User: The target is a DNA-binding protein, or possibly one domain of it, and the binder is a 70-residue minibinder. Here are the two sequences we start from.
Target: MKGIRVNKAQLIEAVAPRTGGKRQAKAAVEAVLDAMVRAVVAGDAVSITGFGTLVPQARPARVGRNPQTGCEVKVAATRIVKFRPGTRFQDLVARRTPLPPSGNSIQKAPKTPRP
Starting binder: SNTIELTAEDIEKLIRLGARAFSIAETGTKEELEEIIKEIEEAVEGNPFLQQVAKVYVEMAKEIFEARNS

Modelled complex:
Amino acid sequence: MKGIRVNKAQLIEAVAPRTGGKRQAKAAVEAVLDAMVRAVVAGDAVSITGFGTLVPQARPARVGRNPQTGCEVKVAATRIVKFRPGTRFQDLVARRTPLPPSGNSIQKAPKTPRP
Amino acid sequence: SNTIELTAEDIEKLIRLGARAFSIAETGTKEELEEIIKEIEEAVEGNPFLQQVAKVYVEMAKEIFEARNS
Repeated sequence: MKGIRVNKAQLIEAVAPRTGGKRQAKAAVEAVLDAMVRAVVAGDAVSITGFGTLVPQARPARVGRNPQTGCEVKVAATRIVKFRPGTRFQDLVARRTPLPPSGNSIQKAPKTPRP
Repeated sequence: SNTIELTAEDIEKLIRLGARAFSIAETGTKEELEEIIKEIEEAVEGNPFLQQVAKVYVEMAKEIFEARNS
């Protein structure tokens, strides 16, 4: 099986039939990505049920050693973002749960099978 | 430091409302446009993430309508 890399343009094309067209899909996709960036920069987590969570994480400044010289080095404080995949996403990837042939893959699993 | 909670249903509803807003912007009345915009704004109430996305839909719908009726 050969995987492909899906870029932003391909994502926009996939969304376009569900909106008013490609221009509206581009605007929506970019607004969603920008909103995620802004929320995480502000220190908020963004949790999407069935998909996962973007989590900001602070890394405080510390003092370490250069392992080649033994000299003390300062490591500046920083912040990173982590993605924690949700259980449904992981189950789908692992094939523990079948991918629906159409529709919304990240929707919560029903408590009973759908008729 | 909050967690913005989203579901697939929230996103799907907003996409559906946005598509309806564009259709109304192209062929509907100003009153119909105002009604769908209010419905969109109510659907994203309390969710800053969805509010940002909804703003894009609302602005585009208004632009379509204004271009039609300028």
Where does the binder sit?

Model: On two neighbouring surfaces. The binder's first strand (N2 to L6) pairs with the target strand A45 to I48 and reaches T49. Its third helix lies on target helices lined with small or greasy residues (A27, A31, V32, A35), with charged D34 and R38 close by. The first helix adds F22 against the target's Q24, and A8 and E9 near I106 and Q107. All structures and outcomes here are computed, not measured, so experiments could disagree.

User: Trial 1 is E9I/V53I. What do those residues do first?

Model: Binder E9 hydrogen-bonds to the target's Q107, and V53 rests against V32. With both edits, the modelled interaction gets weaker, so the best design so far stays the starting one. Neither new side chain is placed with confidence. Losing the polar partner for Q107 may contribute, but the edits aren't separated.

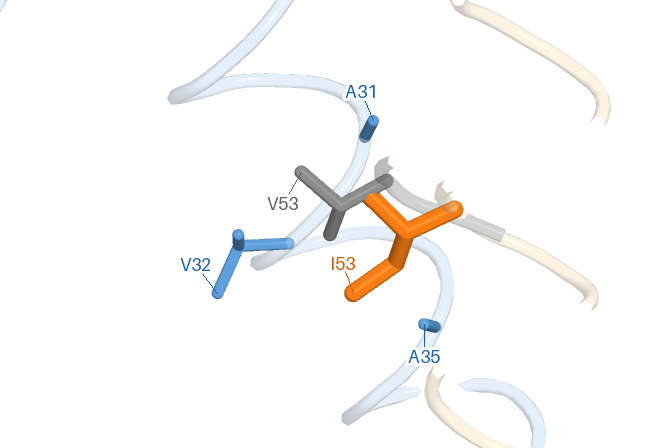
Close-up of V53I near the target's A31, V32 and A35, with the old side chain gray, the new one orange and the target's residues blue. These views use one predicted model apiece and draw its polar contacts as dashes; the description keeps to bonds found in a majority of the models.

User: Trial 2, E5Y/I15V?

Model: Both old residues make only light contact: E5 with the target's S47 on the strand side, I15 with T19 from the first helix. The pair is predicted to be damaging, and it is dropped. The model gives no dependable position for either new residue, so the contacts don't explain the result.

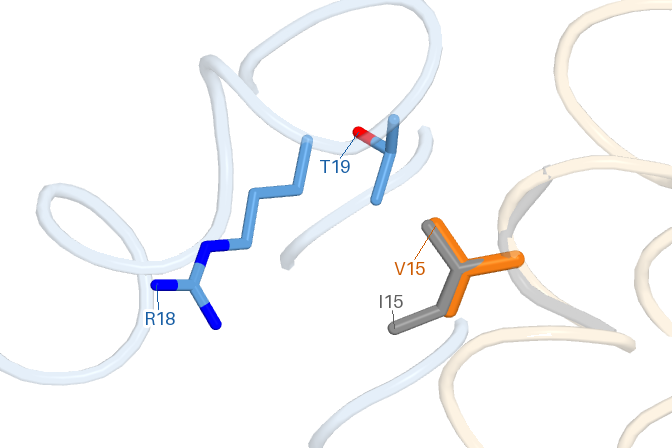
I15V laid onto the earlier design's pose, with the target's R18 and T19.

User: Trial 3 is L6V, at the end of the binder's strand. What is L6 doing there?

Model: Its backbone pairs with the target's S47 and T49, while its side chain covers I48. With valine, the design is far more likely to bind, by the model, and V6 is carried forward. The backbone pairing with S47 and T49 remains, though the I48 contact goes. I4 also loses its contact with V46, while Q52 gains one with R38. A smaller greasy side chain probably suits this spot better.

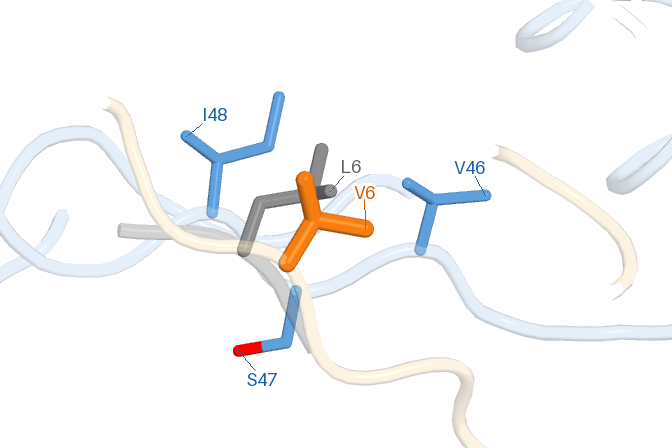
Close-up of L6V beside the target's V46, S47 and I48.

User: So would something smaller and polar work too? Trial 4 is V6S.

Model: V6 contributes mainly backbone pairing with the target's S47 and T49. Serine makes the modelled interaction weaker, and V6 stays. The pairing survives, and there is even an extra backbone hydrogen bond to T49, plus a contact between binder I11 and I48. The likely cost is the greasy surface that valine offers and serine lacks.

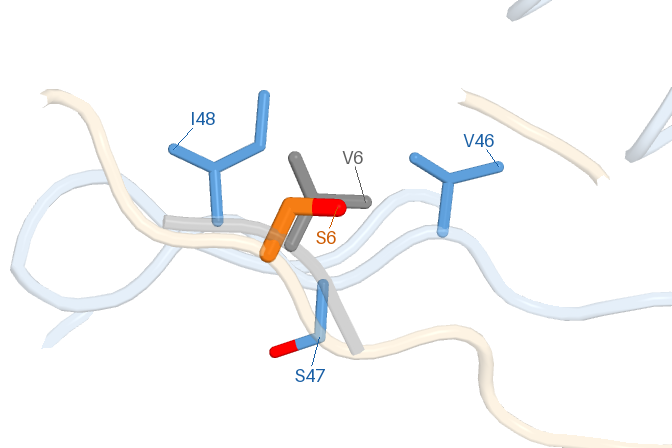
Close-up of V6S beside the target's V46, S47 and I48.

User: Trial 5 is I11T, on the first helix.

Model: I11 just grazes the target's V32. The edit is predicted to be severely damaging, and the best design so far is unchanged. Threonine isn't confidently placed. Putting a polar group where a greasy one sits near valine is a plausible reason.

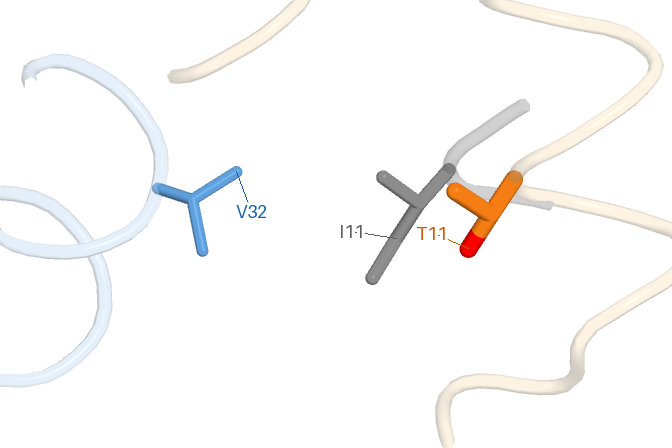
Close-up of I11T near the target's V32.

User: Trial 6 combines V6I/Q52R. What are the old contacts?

Model: V6 pairs through its backbone with the target's S47 and T49; Q52, on the third helix, lies against A35 and R38. By the model, the double edit is much less likely to bind, and neither change is kept. Both new side chains lack a reliable position. Arginine would bring positive charge towards the target's own R38, which may hurt, but isoleucine could be responsible as well.

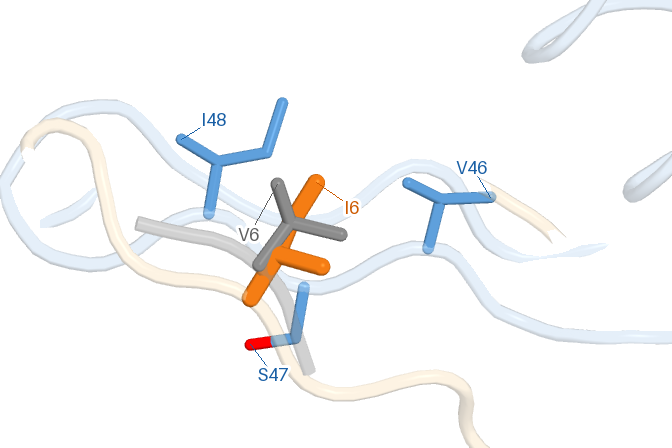
Close-up of V6I with the target's V46, S47 and I48.

User: Trial 7 tries an aromatic at the same helix position, Q52Y.

Model: Q52 starts from the same contacts, A35 and R38. Tyrosine leaves the modelled interaction weaker, so glutamine stays. Yet Y52 gains hydrogen bonds to the target's D34 and R38 and touches D34, A35 and R38. The contacts don't explain the loss; more of them doesn't mean a better prediction.

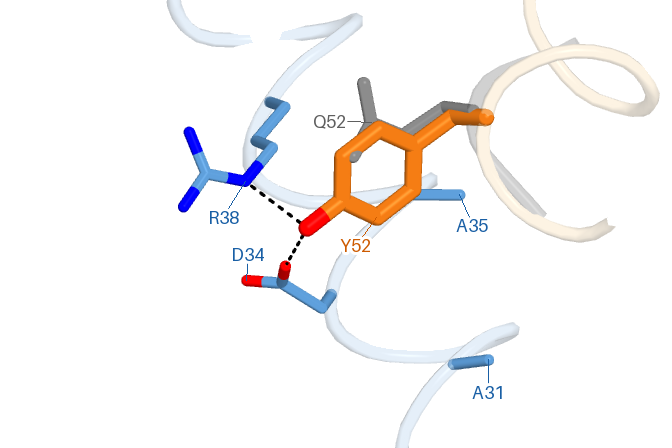
Close-up of Q52Y among the target's A31, D34, A35 and R38.

User: Trial 8, I4F/E9L?

Model: I4 pairs through its backbone with the target's A45 and S47, and its side chain meets D44. E9 hydrogen-bonds to Q107. Together the edits are predicted to be strongly damaging, and both are dropped. F4 keeps the pairing and D44 and adds A39; L9 still touches Q107 but loses the hydrogen bond. That lost polar contact may matter, though the phenylalanine can't be ruled out.

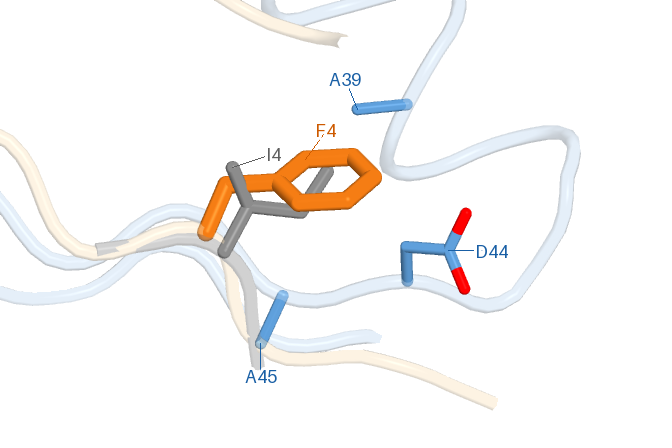
Close-up of I4F with the target's A39, D44 and A45.

User: Trial 9 goes smaller at that strand position, with I4V alone.

Model: The old isoleucine has the same backbone pairing and the same side-chain contact with D44. With valine, the modelled interaction gets much weaker, and I4 remains. The pairing with A45 and S47 holds, but the D44 contact disappears, as does Q52's contact with R38. Valine's shorter side chain probably covers too little here.

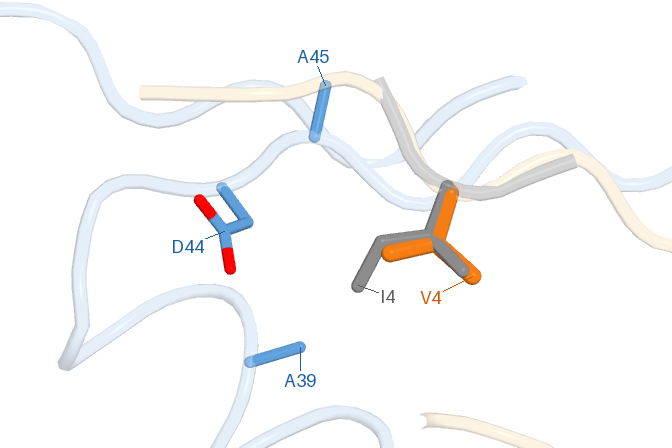
Close-up of I4V with the target's A39, D44 and A45.

User: Trial 10 is F22D. What does the phenylalanine hold on to?

Model: F22, on the first helix, lies against the target's Q24 and A27. Aspartate makes the design less likely to bind, by the model, and F22 is retained. D22 does hydrogen-bond to Q24, but it no longer reaches A27. Elsewhere, E12 gains N104, F49 gains V32 and Y57 gains Q24, while Q52 loses R38. Swapping a broad aromatic for a small charged group is the likely problem.

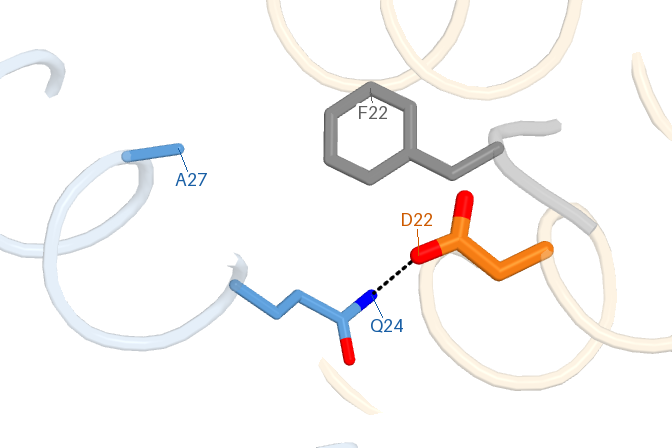
Close-up of F22D with the target's Q24 and A27.

User: Trial 11 changes two aromatics, F22G/F49H.

Model: F22 covers Q24 and A27, and F49, on the third helix, covers the target's A35, M36 and V46. Losing both is predicted to be severely damaging, and both phenylalanines stay. Neither replacement settles into a trustworthy position. The loss of greasy aromatic surface fits the result, but the two effects can't be told apart.

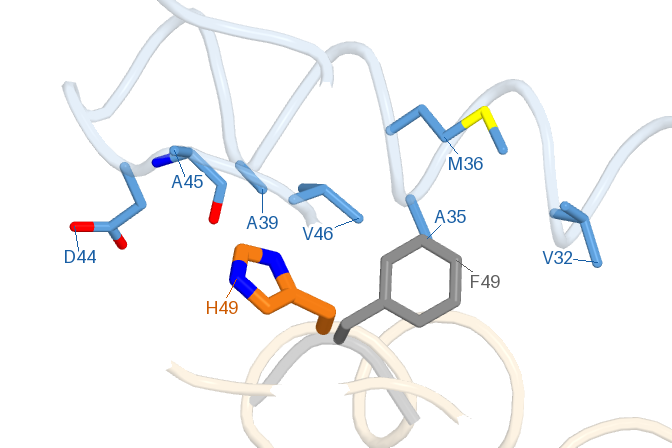
F49H laid onto the earlier design's pose, with the target's V32, A35, M36, A39, D44, A45 and V46.

User: Trial 12 is V53L, in the middle of the third helix.

Model: V53 now sits against the target's A31 and V32. Leucine is much less likely to bind, by the model, so valine stays. L53 touches the same two residues, so the contact list doesn't account for the drop. Leucine's extra bulk may be hard to fit.

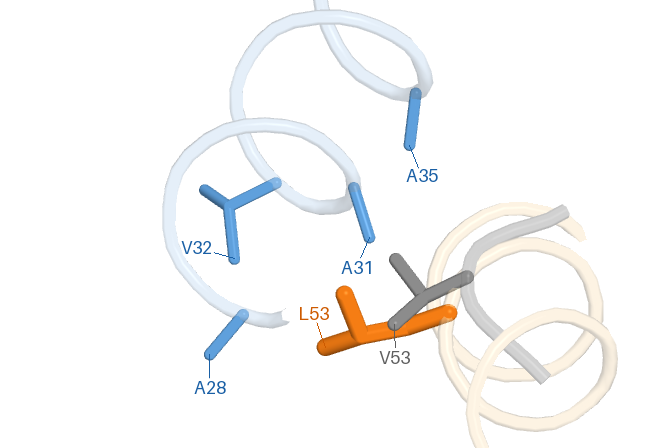
Close-up of V53L with the target's A28, A31, V32 and A35.

User: Trial 13 is a milder-looking pair, A19S/E26D.

Model: On the first helix, A19 brushes the target's Q24, and E26 forms a salt bridge with R23. The pair is predicted to be advantageous, and both edits join the best design so far. The contacts look the same: S19 still brushes Q24, and D26 keeps the salt bridge. They don't show where the gain comes from, or which edit brings it.

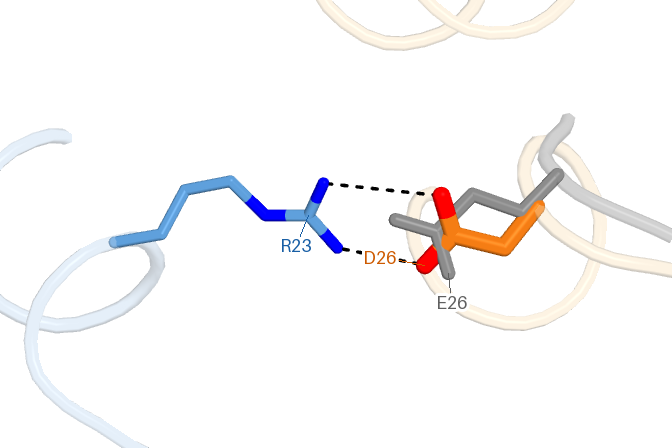
Close-up of E26D with the target's R23.

User: Trial 14 puts a negative charge at the third-helix site, Q52D. Could it attract R38?

Model: Q52 already touches R38, along with A35. Aspartate is predicted to be damaging, and Q52 stays. D52 keeps A35 but loses R38 despite the opposite charges, perhaps because its side chain is shorter.

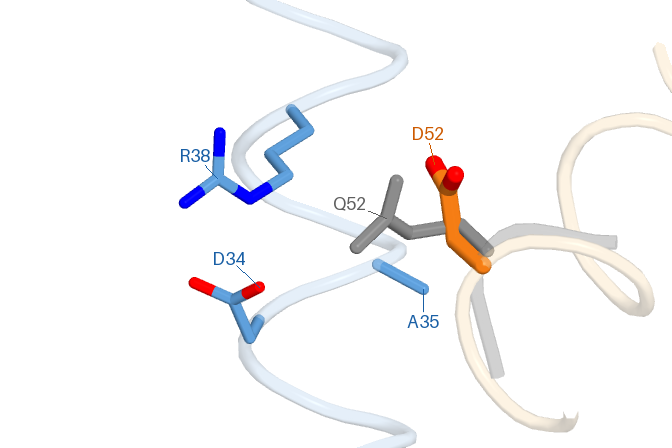
Close-up of Q52D with the target's D34, A35 and R38.

User: Trial 15, P48K/V56S?

Model: P48, at the third helix, has no lasting contact with the target, while V56 rests against A31. With both edits, the modelled interaction gets stronger, and both are carried forward. K48 forms a salt bridge with the target's D44, S56 still touches A31, and E5 gains a hydrogen bond to S47. The new pairing of opposite charges is a likely contributor, but V56S isn't tested separately.

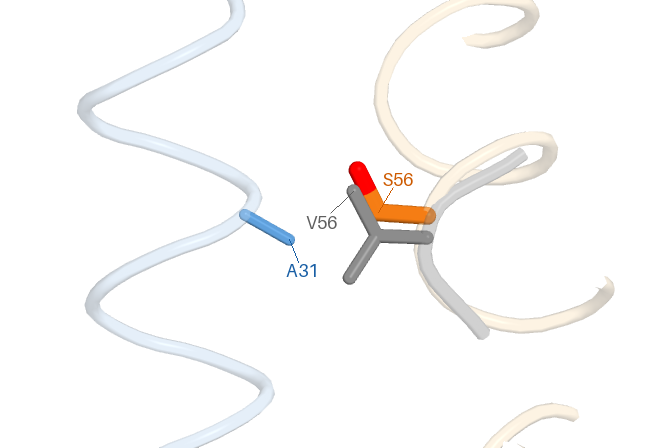
Close-up of V56S with the target's A31.

User: Trial 16 is A8V, near the start of the first helix.

Model: A8 sits against the target's I106. Valine is predicted to be tolerated, with essentially no change, so the best design so far keeps alanine. V8 meets the same I106, so its added greasy bulk seems to bring nothing extra.

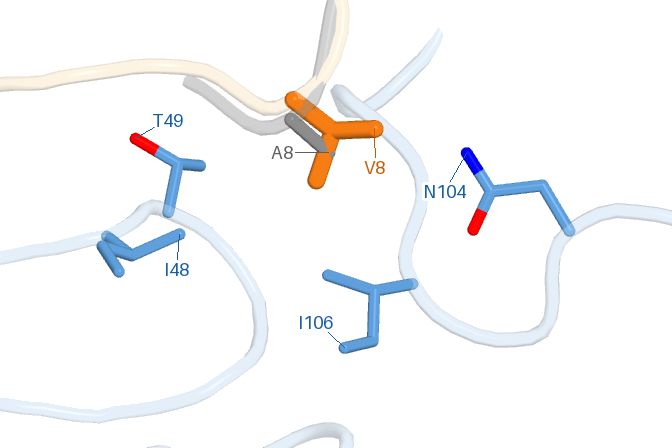
Close-up of A8V with the target's I48, T49, N104 and I106.

User: And trial 17, A8V/Q51E?

Model: A8 again touches I106, and Q51 has no settled contact with the target. The modelled interaction stays about level, and neither edit is adopted. V8 keeps I106, E51 still finds no partner, and Y57 gains A27. With no partner for the new charge, a flat result is unsurprising.

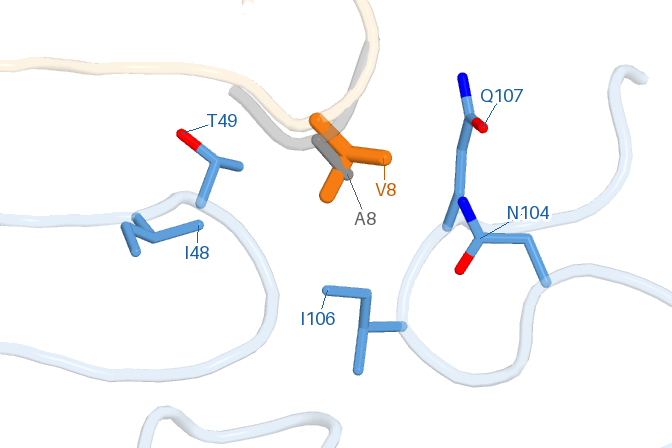
Close-up of A8V from the A8V/Q51E pair, with the target's I48, T49, N104, I106 and Q107.

User: Which design ends up best?

Model: The one from trial 15, carrying L6V/A19S/E26D/P48K/V56S. It is predicted to bind far better than the starting design, and its interface is modelled with confidence.
Final binder: SNTIEVTAEDIEKLIRLGSRAFSIADTGTKEELEEIIKEIEEAVEGNKFLQQVAKSYVEMAKEIFEARNS

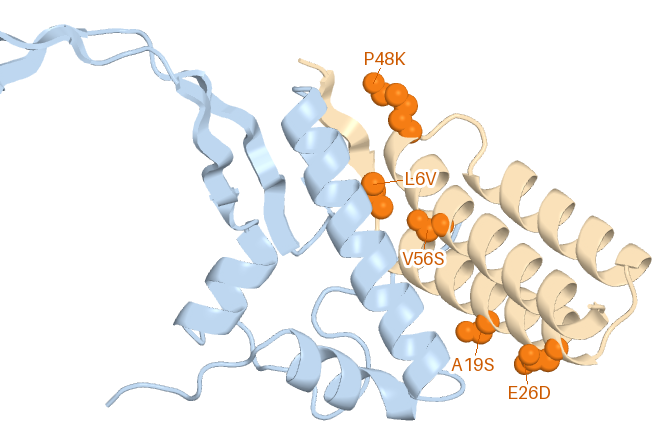
The whole final complex, with the target pale blue, the binder pale orange and the side chains that differ from the start as orange spheres.

User: What does this target want from a binder, then?

Model: The predictions favor a strand that pairs with the target's A45, S47 and T49, with side chains of the right size. Position 4 wants isoleucine: valine alone is much worse, and phenylalanine fails alongside E9L. Position 6 wants valine, which beats both leucine and serine; isoleucine is tried only with Q52R, so it remains in doubt.

On the helices, keep greasy residues where the target is greasy. I11 shouldn't become threonine, and V53 shouldn't become leucine, with isoleucine doubtful too. F22 is favored over aspartate beside Q24 and A27. F49 covers A35, M36 and V46, and is probably worth keeping, though it is only tested together with F22. Position 8 accepts alanine or valine equally.

Polar residues need suitable partners. Glutamine at 52 is favored over tyrosine and aspartate near R38, and arginine there looks risky. A negative residue at 26 can pair with R23, and a lysine at 48 can pair with D44, though both of those gains come from paired edits. E9's hydrogen bond to Q107 looks worth keeping, but it too is never tested alone. Above all, avoid judging an edit by its number of contacts: Q52Y gains several and is still predicted to be worse.